# Substitutions in a minibinder against a Rhodoblastus HdeA/HdeB family protein

The target was an HdeA/HdeB family protein from Rhodoblastus, or possibly one domain of it. Its site was a mostly helical surface near the C-terminus.

Target sequence: MNRNLFVAVALLAAFAGRPASAQVVLQMDQITCRQFLDADPERQILIGSWVGGYYSASKNLNIFQSIYAKRNTEVAVKYCEKHKDDSFLNVWMKTAH

Starting binder, 86 residues: SEDEAEAILDVIADILKELVTAINKGNEEKIKEYAELLKYYVKVLKEAIKDEDEEVKDKIKSKLIDIPNKFPNIKAANIYNEIVYS

The site combined the target's nonpolar and aromatic Ile67, Tyr68, Val75 and Tyr79 with basic Arg71, Lys78 and Lys82 and acidic Glu74. The binder faced it with helices 1 and 2. All structures and binding changes were computed predictions, not measurements.

## 1. E18D and N78K

Binder Glu18, on helix 1, formed a salt bridge with target Arg71, while binder Asn78, on helix 4, had no lasting target contact. Seemingly, the variant's predicted affinity was higher than the starting design's, and it became the running best. Asp18 kept the bridge, and the new lysine stayed off the interface. The shorter acid may have held Arg71 with less flexibility, but neither substitution was tested alone.

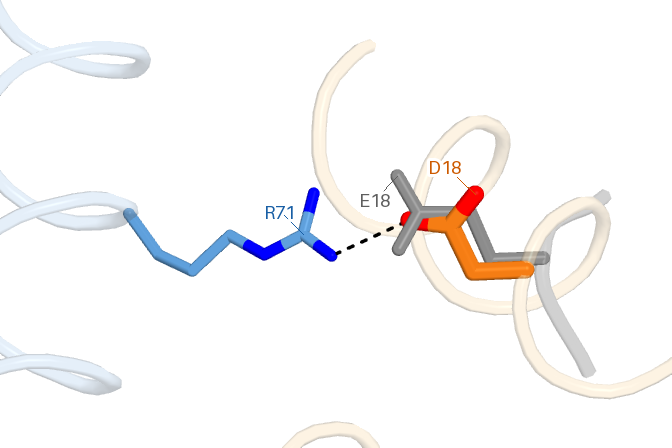
E18D beside target Arg71, with the old side chain gray, the new one orange and the target residue blue. Each close-up shows one of several predicted models, with close polar atoms joined by dashes; the discussion ignores those that don't recur across predictions.

## 2. E6L

Binder Glu6, on helix 1, only grazed target Lys82. With E6L introduced, predicted binding held about steady, and the running best stood. Leucine made the same marginal contact, suggesting that this position was too peripheral for its charge to matter much.

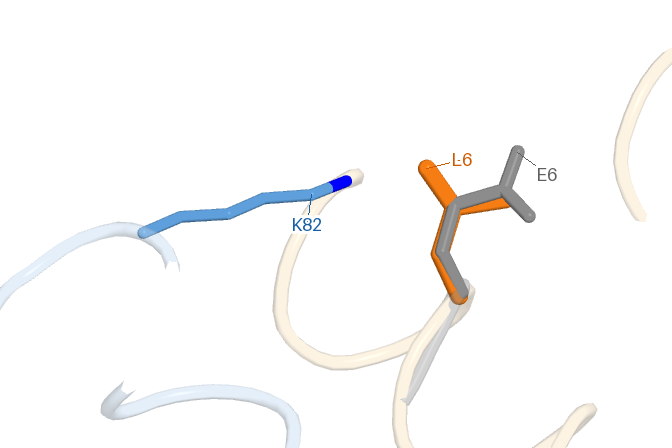
E6L beside target Lys82.

## 3. D3E and E4T

Early in helix 1, binder Asp3 lay against target Tyr79, paired with Lys82 and hydrogen-bonded to His83. Binder Glu4 touched target Tyr79 and Thr95 and hydrogen-bonded to His97. When both substitutions entered the running best, predicted binding was greatly weakened, and they were dropped. The variant could not be placed reliably. Altered side-chain reach may have disrupted this polar cluster.

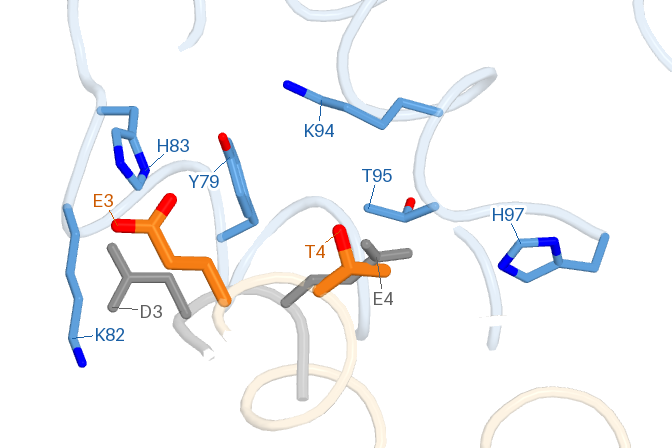
D3E and E4T with target Tyr79, Lys82, His83, Thr95 and His97.

## 4. E4Q, I15T and A48V

Binder Glu4 contacted target Tyr79, Thr95 and His97; binder Ile15 rested against target Arg71; and binder Ala48, on helix 2, brushed target His97. With these substitutions made, binding was predicted to be far poorer, and none was kept. Gln4 met target Tyr79 and Lys94, Thr15 hardly reached Arg71, and Val48 remained marginal. Binder Glu33 also lost target Ile67. Thinner packing at several places was a plausible cause.

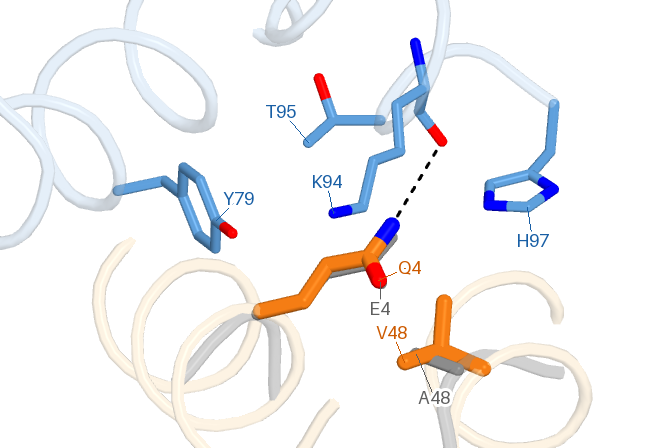
E4Q and A48V with target Tyr79, Lys94, Thr95 and His97.

## 5. E4D, E6D and E36S

Binder Glu4 engaged target Tyr79, Thr95 and His97, whereas binder Glu6 and Glu36 only skimmed target Lys82 and Tyr68, respectively. Predicted affinity decreased sharply relative to the running best, which was retained. No dependable binding arrangement emerged. Shortening the well-connected Glu4 was the likeliest cause, though it was not isolated.

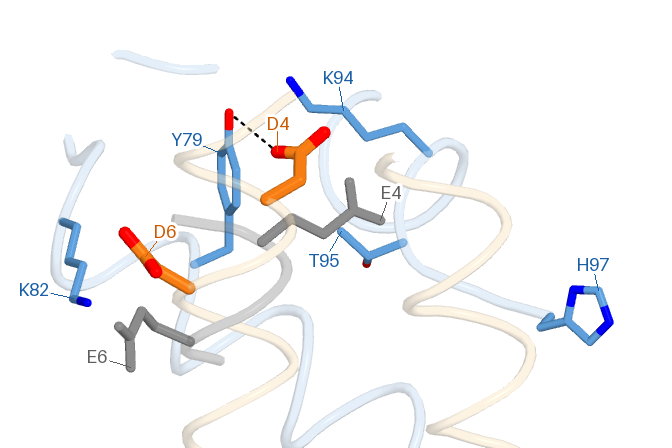
E4D and E6D with target Tyr79, Lys82, Thr95 and His97.

## 6. D3E, Y34I and L37E

Binder Asp3 contacted target Tyr79, Lys82 and His83. On binder helix 2, Tyr34 grazed target Arg71, and Leu37 lay across target Ile67, Tyr68 and Arg71. The variant's computed affinity appeared lower than that of the running best, so it was set aside.

Glu3 kept the His83 hydrogen bond but lost the Lys82 bridge, and Ile34 made no regular contact. Glu37 gained a salt bridge to Arg71 but left Ile67. Binder Glu4 exchanged target Thr95 and His97 for Lys94, and binder Val11 lost target Lys78. The new charge pair apparently could not offset these losses.

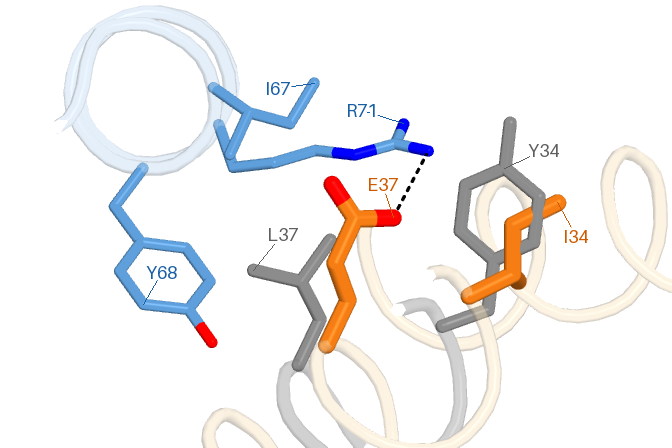
L37E and Y34I with target Ile67, Tyr68 and Arg71.

## 7. D18K

Binder Asp18 formed a salt bridge with target Arg71. Introducing D18K gave looser predicted binding, and aspartate stayed. Lysine still lay against the arginine, but repulsion between positive charges probably replaced the earlier attraction.

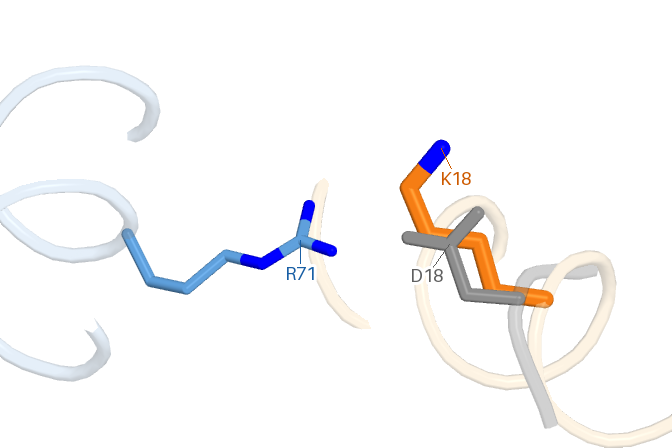
D18K beside target Arg71.

## 8. D10E

Binder Asp10, on helix 1, rested against target Lys78. When D10E entered the running best, modelled binding was essentially unchanged, and it was not adopted. Glu10 kept the contact and added a salt bridge to that lysine, which binder Asp14 now bridged too. Such pairs may gain little when water competes for the charges.

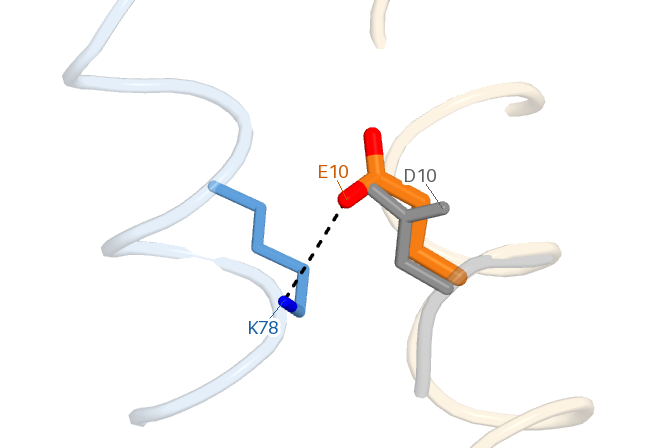
D10E beside target Lys78.

## 9. Y40H and V44A

On helix 2, binder Tyr40 touched target Tyr68 and hydrogen-bonded to the Ala96 backbone, while binder Val44 met target His97. With both substitutions made, binding was predicted to be better, and the pair was carried forward. His40 retained Tyr68, lay against His97 and bonded to the His97 backbone instead; Ala44 still touched His97. Together, the smaller side chains may have accommodated the target's C-terminus more comfortably.

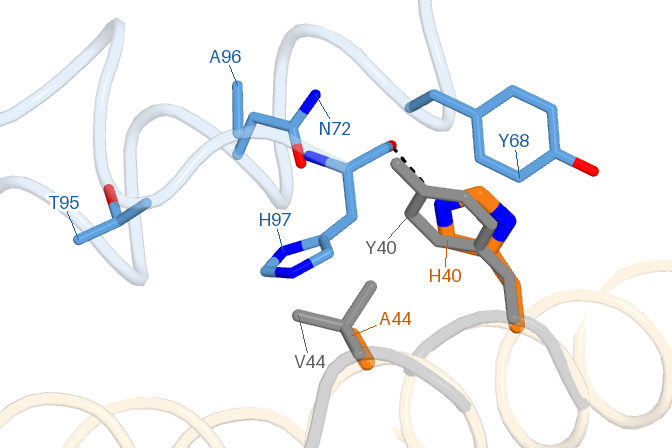
Y40H and V44A with target Tyr68, Ala96 and His97.

## 10. V11E

Binder Val11, midway along helix 1, sat among target Arg71, Glu74, Val75 and Lys78. Following V11E, predicted affinity decreased greatly against the running best, and valine stayed. The variant's placement was uncertain. A carboxylate probably fitted poorly beside nonpolar Val75 and acidic Glu74.

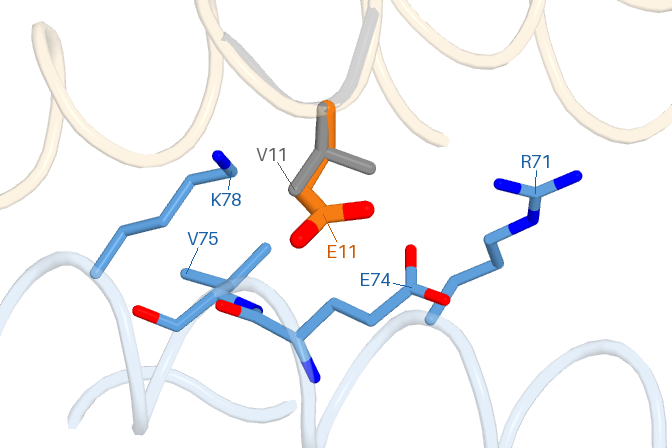
V11E laid onto the earlier design's pose, with target Arg71, Glu74, Val75 and Lys78.

## 11. D10E

Binder Asp10 still touched target Lys78 in the design now carrying His40 and Ala44. Seemingly, the D10E variant's predicted affinity was about the same as that of the running best, which stood. Glutamate again added a salt bridge, supporting the inference that either acid served here.

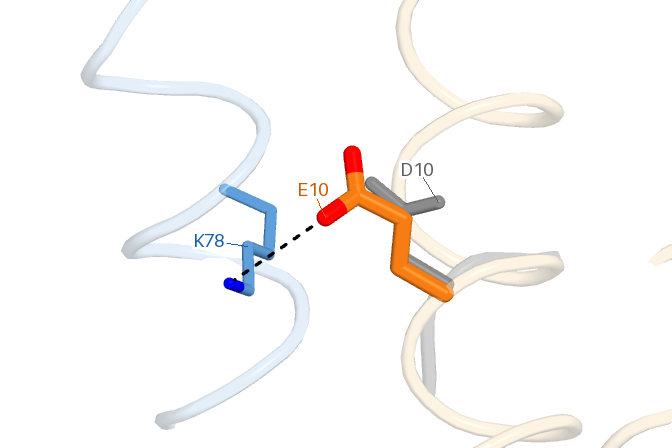
D10E next to target Lys78.

## 12. D14L

Binder Asp14, on helix 1, lay close to the similarly charged target Glu74. Introducing D14L gave tighter predicted binding and a new running best. Leu14 only brushed target Arg71 and Glu74, and binder Val11 lost contact with target Lys78. With so little new packing, relief of charge repulsion was the likelier explanation.

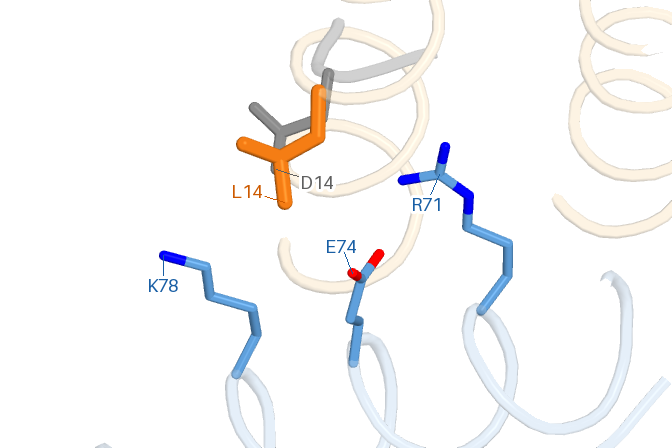
D14L with target Arg71, Glu74 and Lys78.

## 13. V11Y

Binder Val11 nestled against target Arg71, Glu74 and Val75. When V11Y entered the running best, predicted binding was severely weakened, and it was discarded. No trustworthy complex was obtained. The aromatic ring was probably too bulky for the space between the helices.

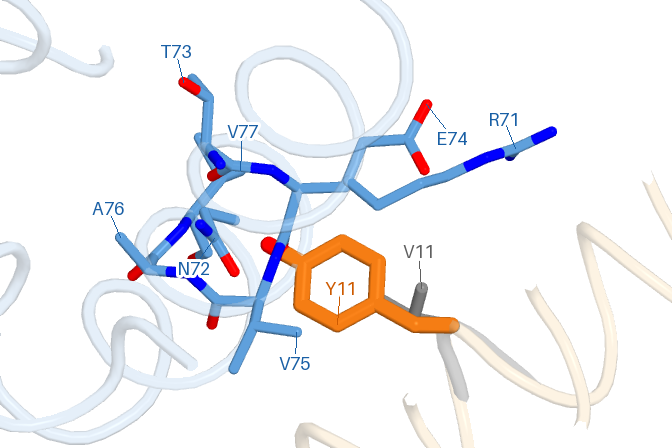
V11Y laid onto the earlier design's pose, with target residues Arg71 through Val77.

## 14. S1D, I8H and Y34N

Binder Ser1, in the N-terminal loop, grazed target Tyr79; binder Ile8, on helix 1, rested on target Val75; and binder Tyr34 skimmed target Arg71. With these substitutions made, binding was expected to be better, and all three were carried forward.

Asp1 hydrogen-bonded to Tyr79 and formed a salt bridge with target Lys94, while His8 and Asn34 kept their predecessors' contacts. Binder Asp3 regained its bridge to target Lys82, and binder Tyr41 gained packing against target Tyr68, although binder Glu4 lost its hydrogen bond to target His97. The new N-terminal contacts offered a plausible reason, but the credit could not be apportioned.

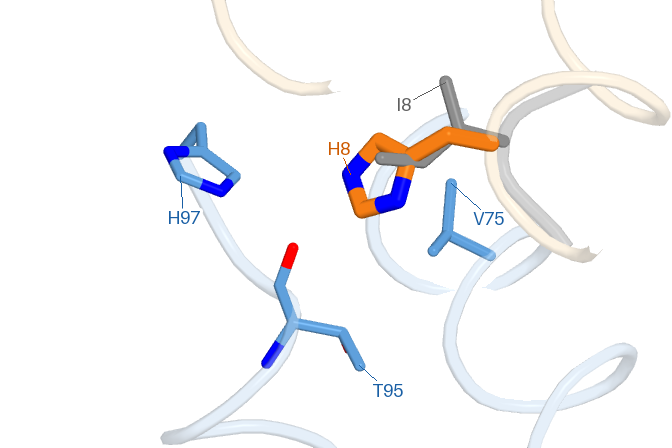
I8H with target Val75, Thr95 and His97.

## 15. A7V, V11Y and Y41I

Binder Ala7 fitted against target Val75, Lys78 and Tyr79, and binder Val11 against target Arg71, Glu74 and Val75. Binder Tyr41 touched target Tyr68, Arg71 and Val75, hydrogen-bonding to Asn72 and to the backbones of Tyr68 and Asn72. Predicted affinity decreased steeply from the running best, which was kept. The binder's position could not be established. V11Y had already done similar harm alone, so the cost of enlarging Ala7 or removing the Tyr41 hydrogen bonds remained unknown.

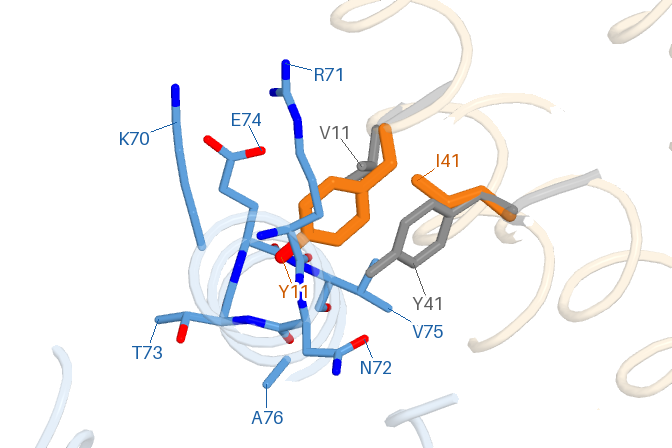
V11Y and Y41I laid onto the earlier design's pose, with target residues Lys70 through Ala76.

## 16. V11E

Binder Val11 contacted target Arg71, Glu74 and Val75, now with binder His8 and Leu14 nearby. The V11E variant's computed affinity appeared lower than that of the running best, and it was dropped. Glu11 kept those contacts and formed salt bridges with target Arg71 and Lys78, but sat near the negative Glu74. Binder Asp1 and His8 added packing against target Lys94 and Thr95, respectively. Repulsion and partial burial of the charge probably outweighed these gains. The loss was milder than in trial 10, perhaps because binder Asp14 was gone.

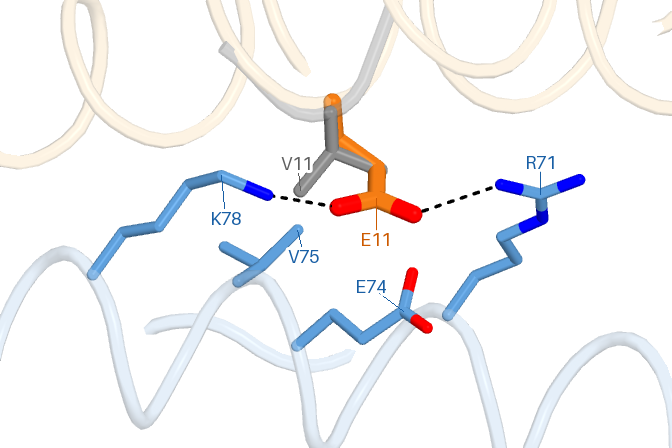
V11E with target Arg71, Glu74, Val75 and Lys78.

## 17. I15L, K30E and L37Q

Binder Ile15 touched target Arg71, binder Lys30 had no persistent contact, and binder Leu37 covered target Ile67, Tyr68 and Arg71. Introducing the three substitutions gave looser predicted binding, and none was retained. Leu15 still met Arg71, and Glu30 stayed clear. Gln37 kept Ile67 and Tyr68 and hydrogen-bonded to Arg71, but binder Val11 lost Arg71 and binder Glu33 lost Ile67. As in trial 6, a polar residue may have replaced leucine poorly, though neither trial isolated that change.

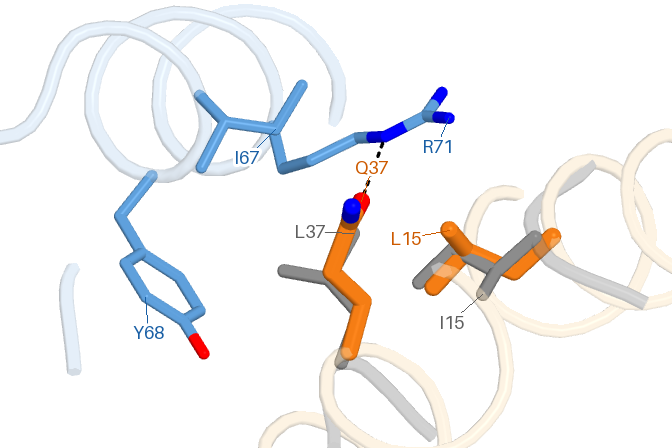
L37Q and I15L with target Ile67, Tyr68 and Arg71.

## 18. D18S

Binder Asp18 was paired with target Arg71. When D18S entered the running best, modelled binding was greatly weakened, and aspartate remained. The variant had no reliable placement. Losing the salt bridge probably mattered, but the contacts did not explain why neutral serine cost more than lysine had in an earlier background.

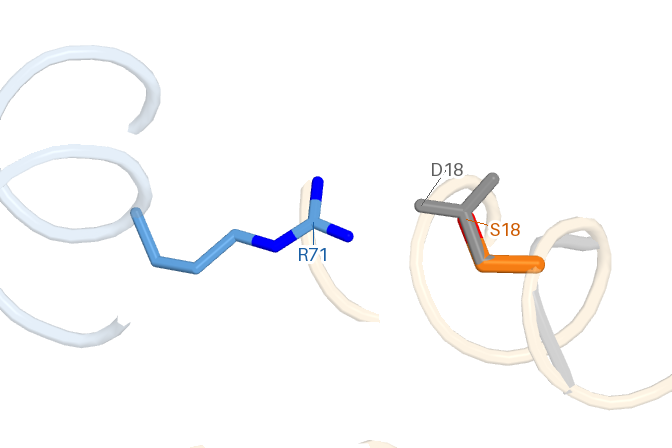
D18S laid onto the earlier design's pose, beside target Arg71.

## 19. V11S

Binder Val11 lay against target Arg71, Glu74 and Val75. With V11S made, binding was predicted to be far poorer, and it was not kept. The binder shifted, leaving Ser11 only grazing target Val75 and Thr95. Binder Asp1 lost its bonds to target Tyr79 and Lys94, and binder Glu4 also left Tyr79. Binder Ala7 and His8 reached Thr95, and binder Asp10 bridged to target Lys78. Serine was probably too small and polar to hold the helices in register.

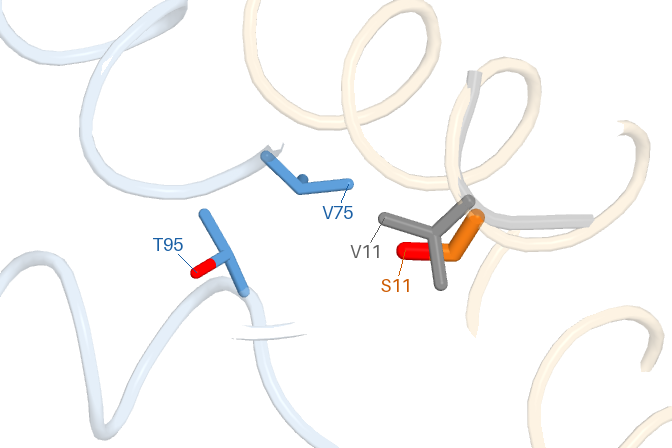
V11S with target Val75 and Thr95, the old binder laid onto the new pose.

## The final design

The overall best came from trial 14 and carried S1D, I8H, D14L, E18D, Y34N, Y40H, V44A and N78K. Its predicted binding was far better than the starting design's, and its interface was modelled with confidence.

Final binder: DEDEAEAHLDVIALILKDLVTAINKGNEEKIKENAELLKHYVKALKEAIKDEDEEVKDKIKSKLIDIPNKFPNIKAAKIYNEIVYS

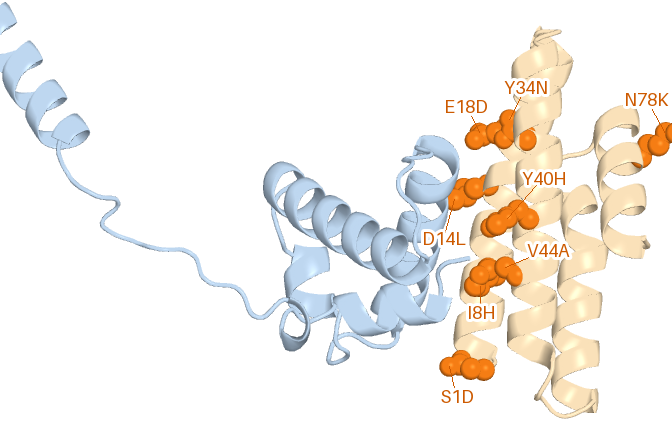
The whole final complex, with the target pale blue, the binder pale orange and side chains that differ from the start as orange spheres.

## What this target wants from a binder

Single substitutions gave the clearest evidence, all on binder helix 1. The predictions favored a compact nonpolar valine at position 11 against target Val75, an acid at 18 opposite target Arg71, and uncharged leucine over aspartate at 14 beside target Glu74. Binder positions 6 and 10 tolerated the changes tried.

Grouped substitutions supported the rest less directly. The predictions favored binder Asp1, Asp3 and Glu4 around target Tyr79, Lys82, His83 and Lys94. They also favored nonpolar binder Ile15 and Leu37 against target Arg71, with Leu37 extending to Ile67 and Tyr68, and the smaller binder His40 and Ala44 at target His97. Binder Ala7 supplied close packing and Tyr41 an aromatic ring with hydrogen bonds, though neither was tested alone.

The predictions disfavored a charged, bulky or small polar residue at binder position 11, loss of the acid at 18, and every combination that replaced Glu4 or made position 37 polar. Extra salt bridges were no guarantee of better predicted binding, especially where they replaced a well-fitted nonpolar side chain.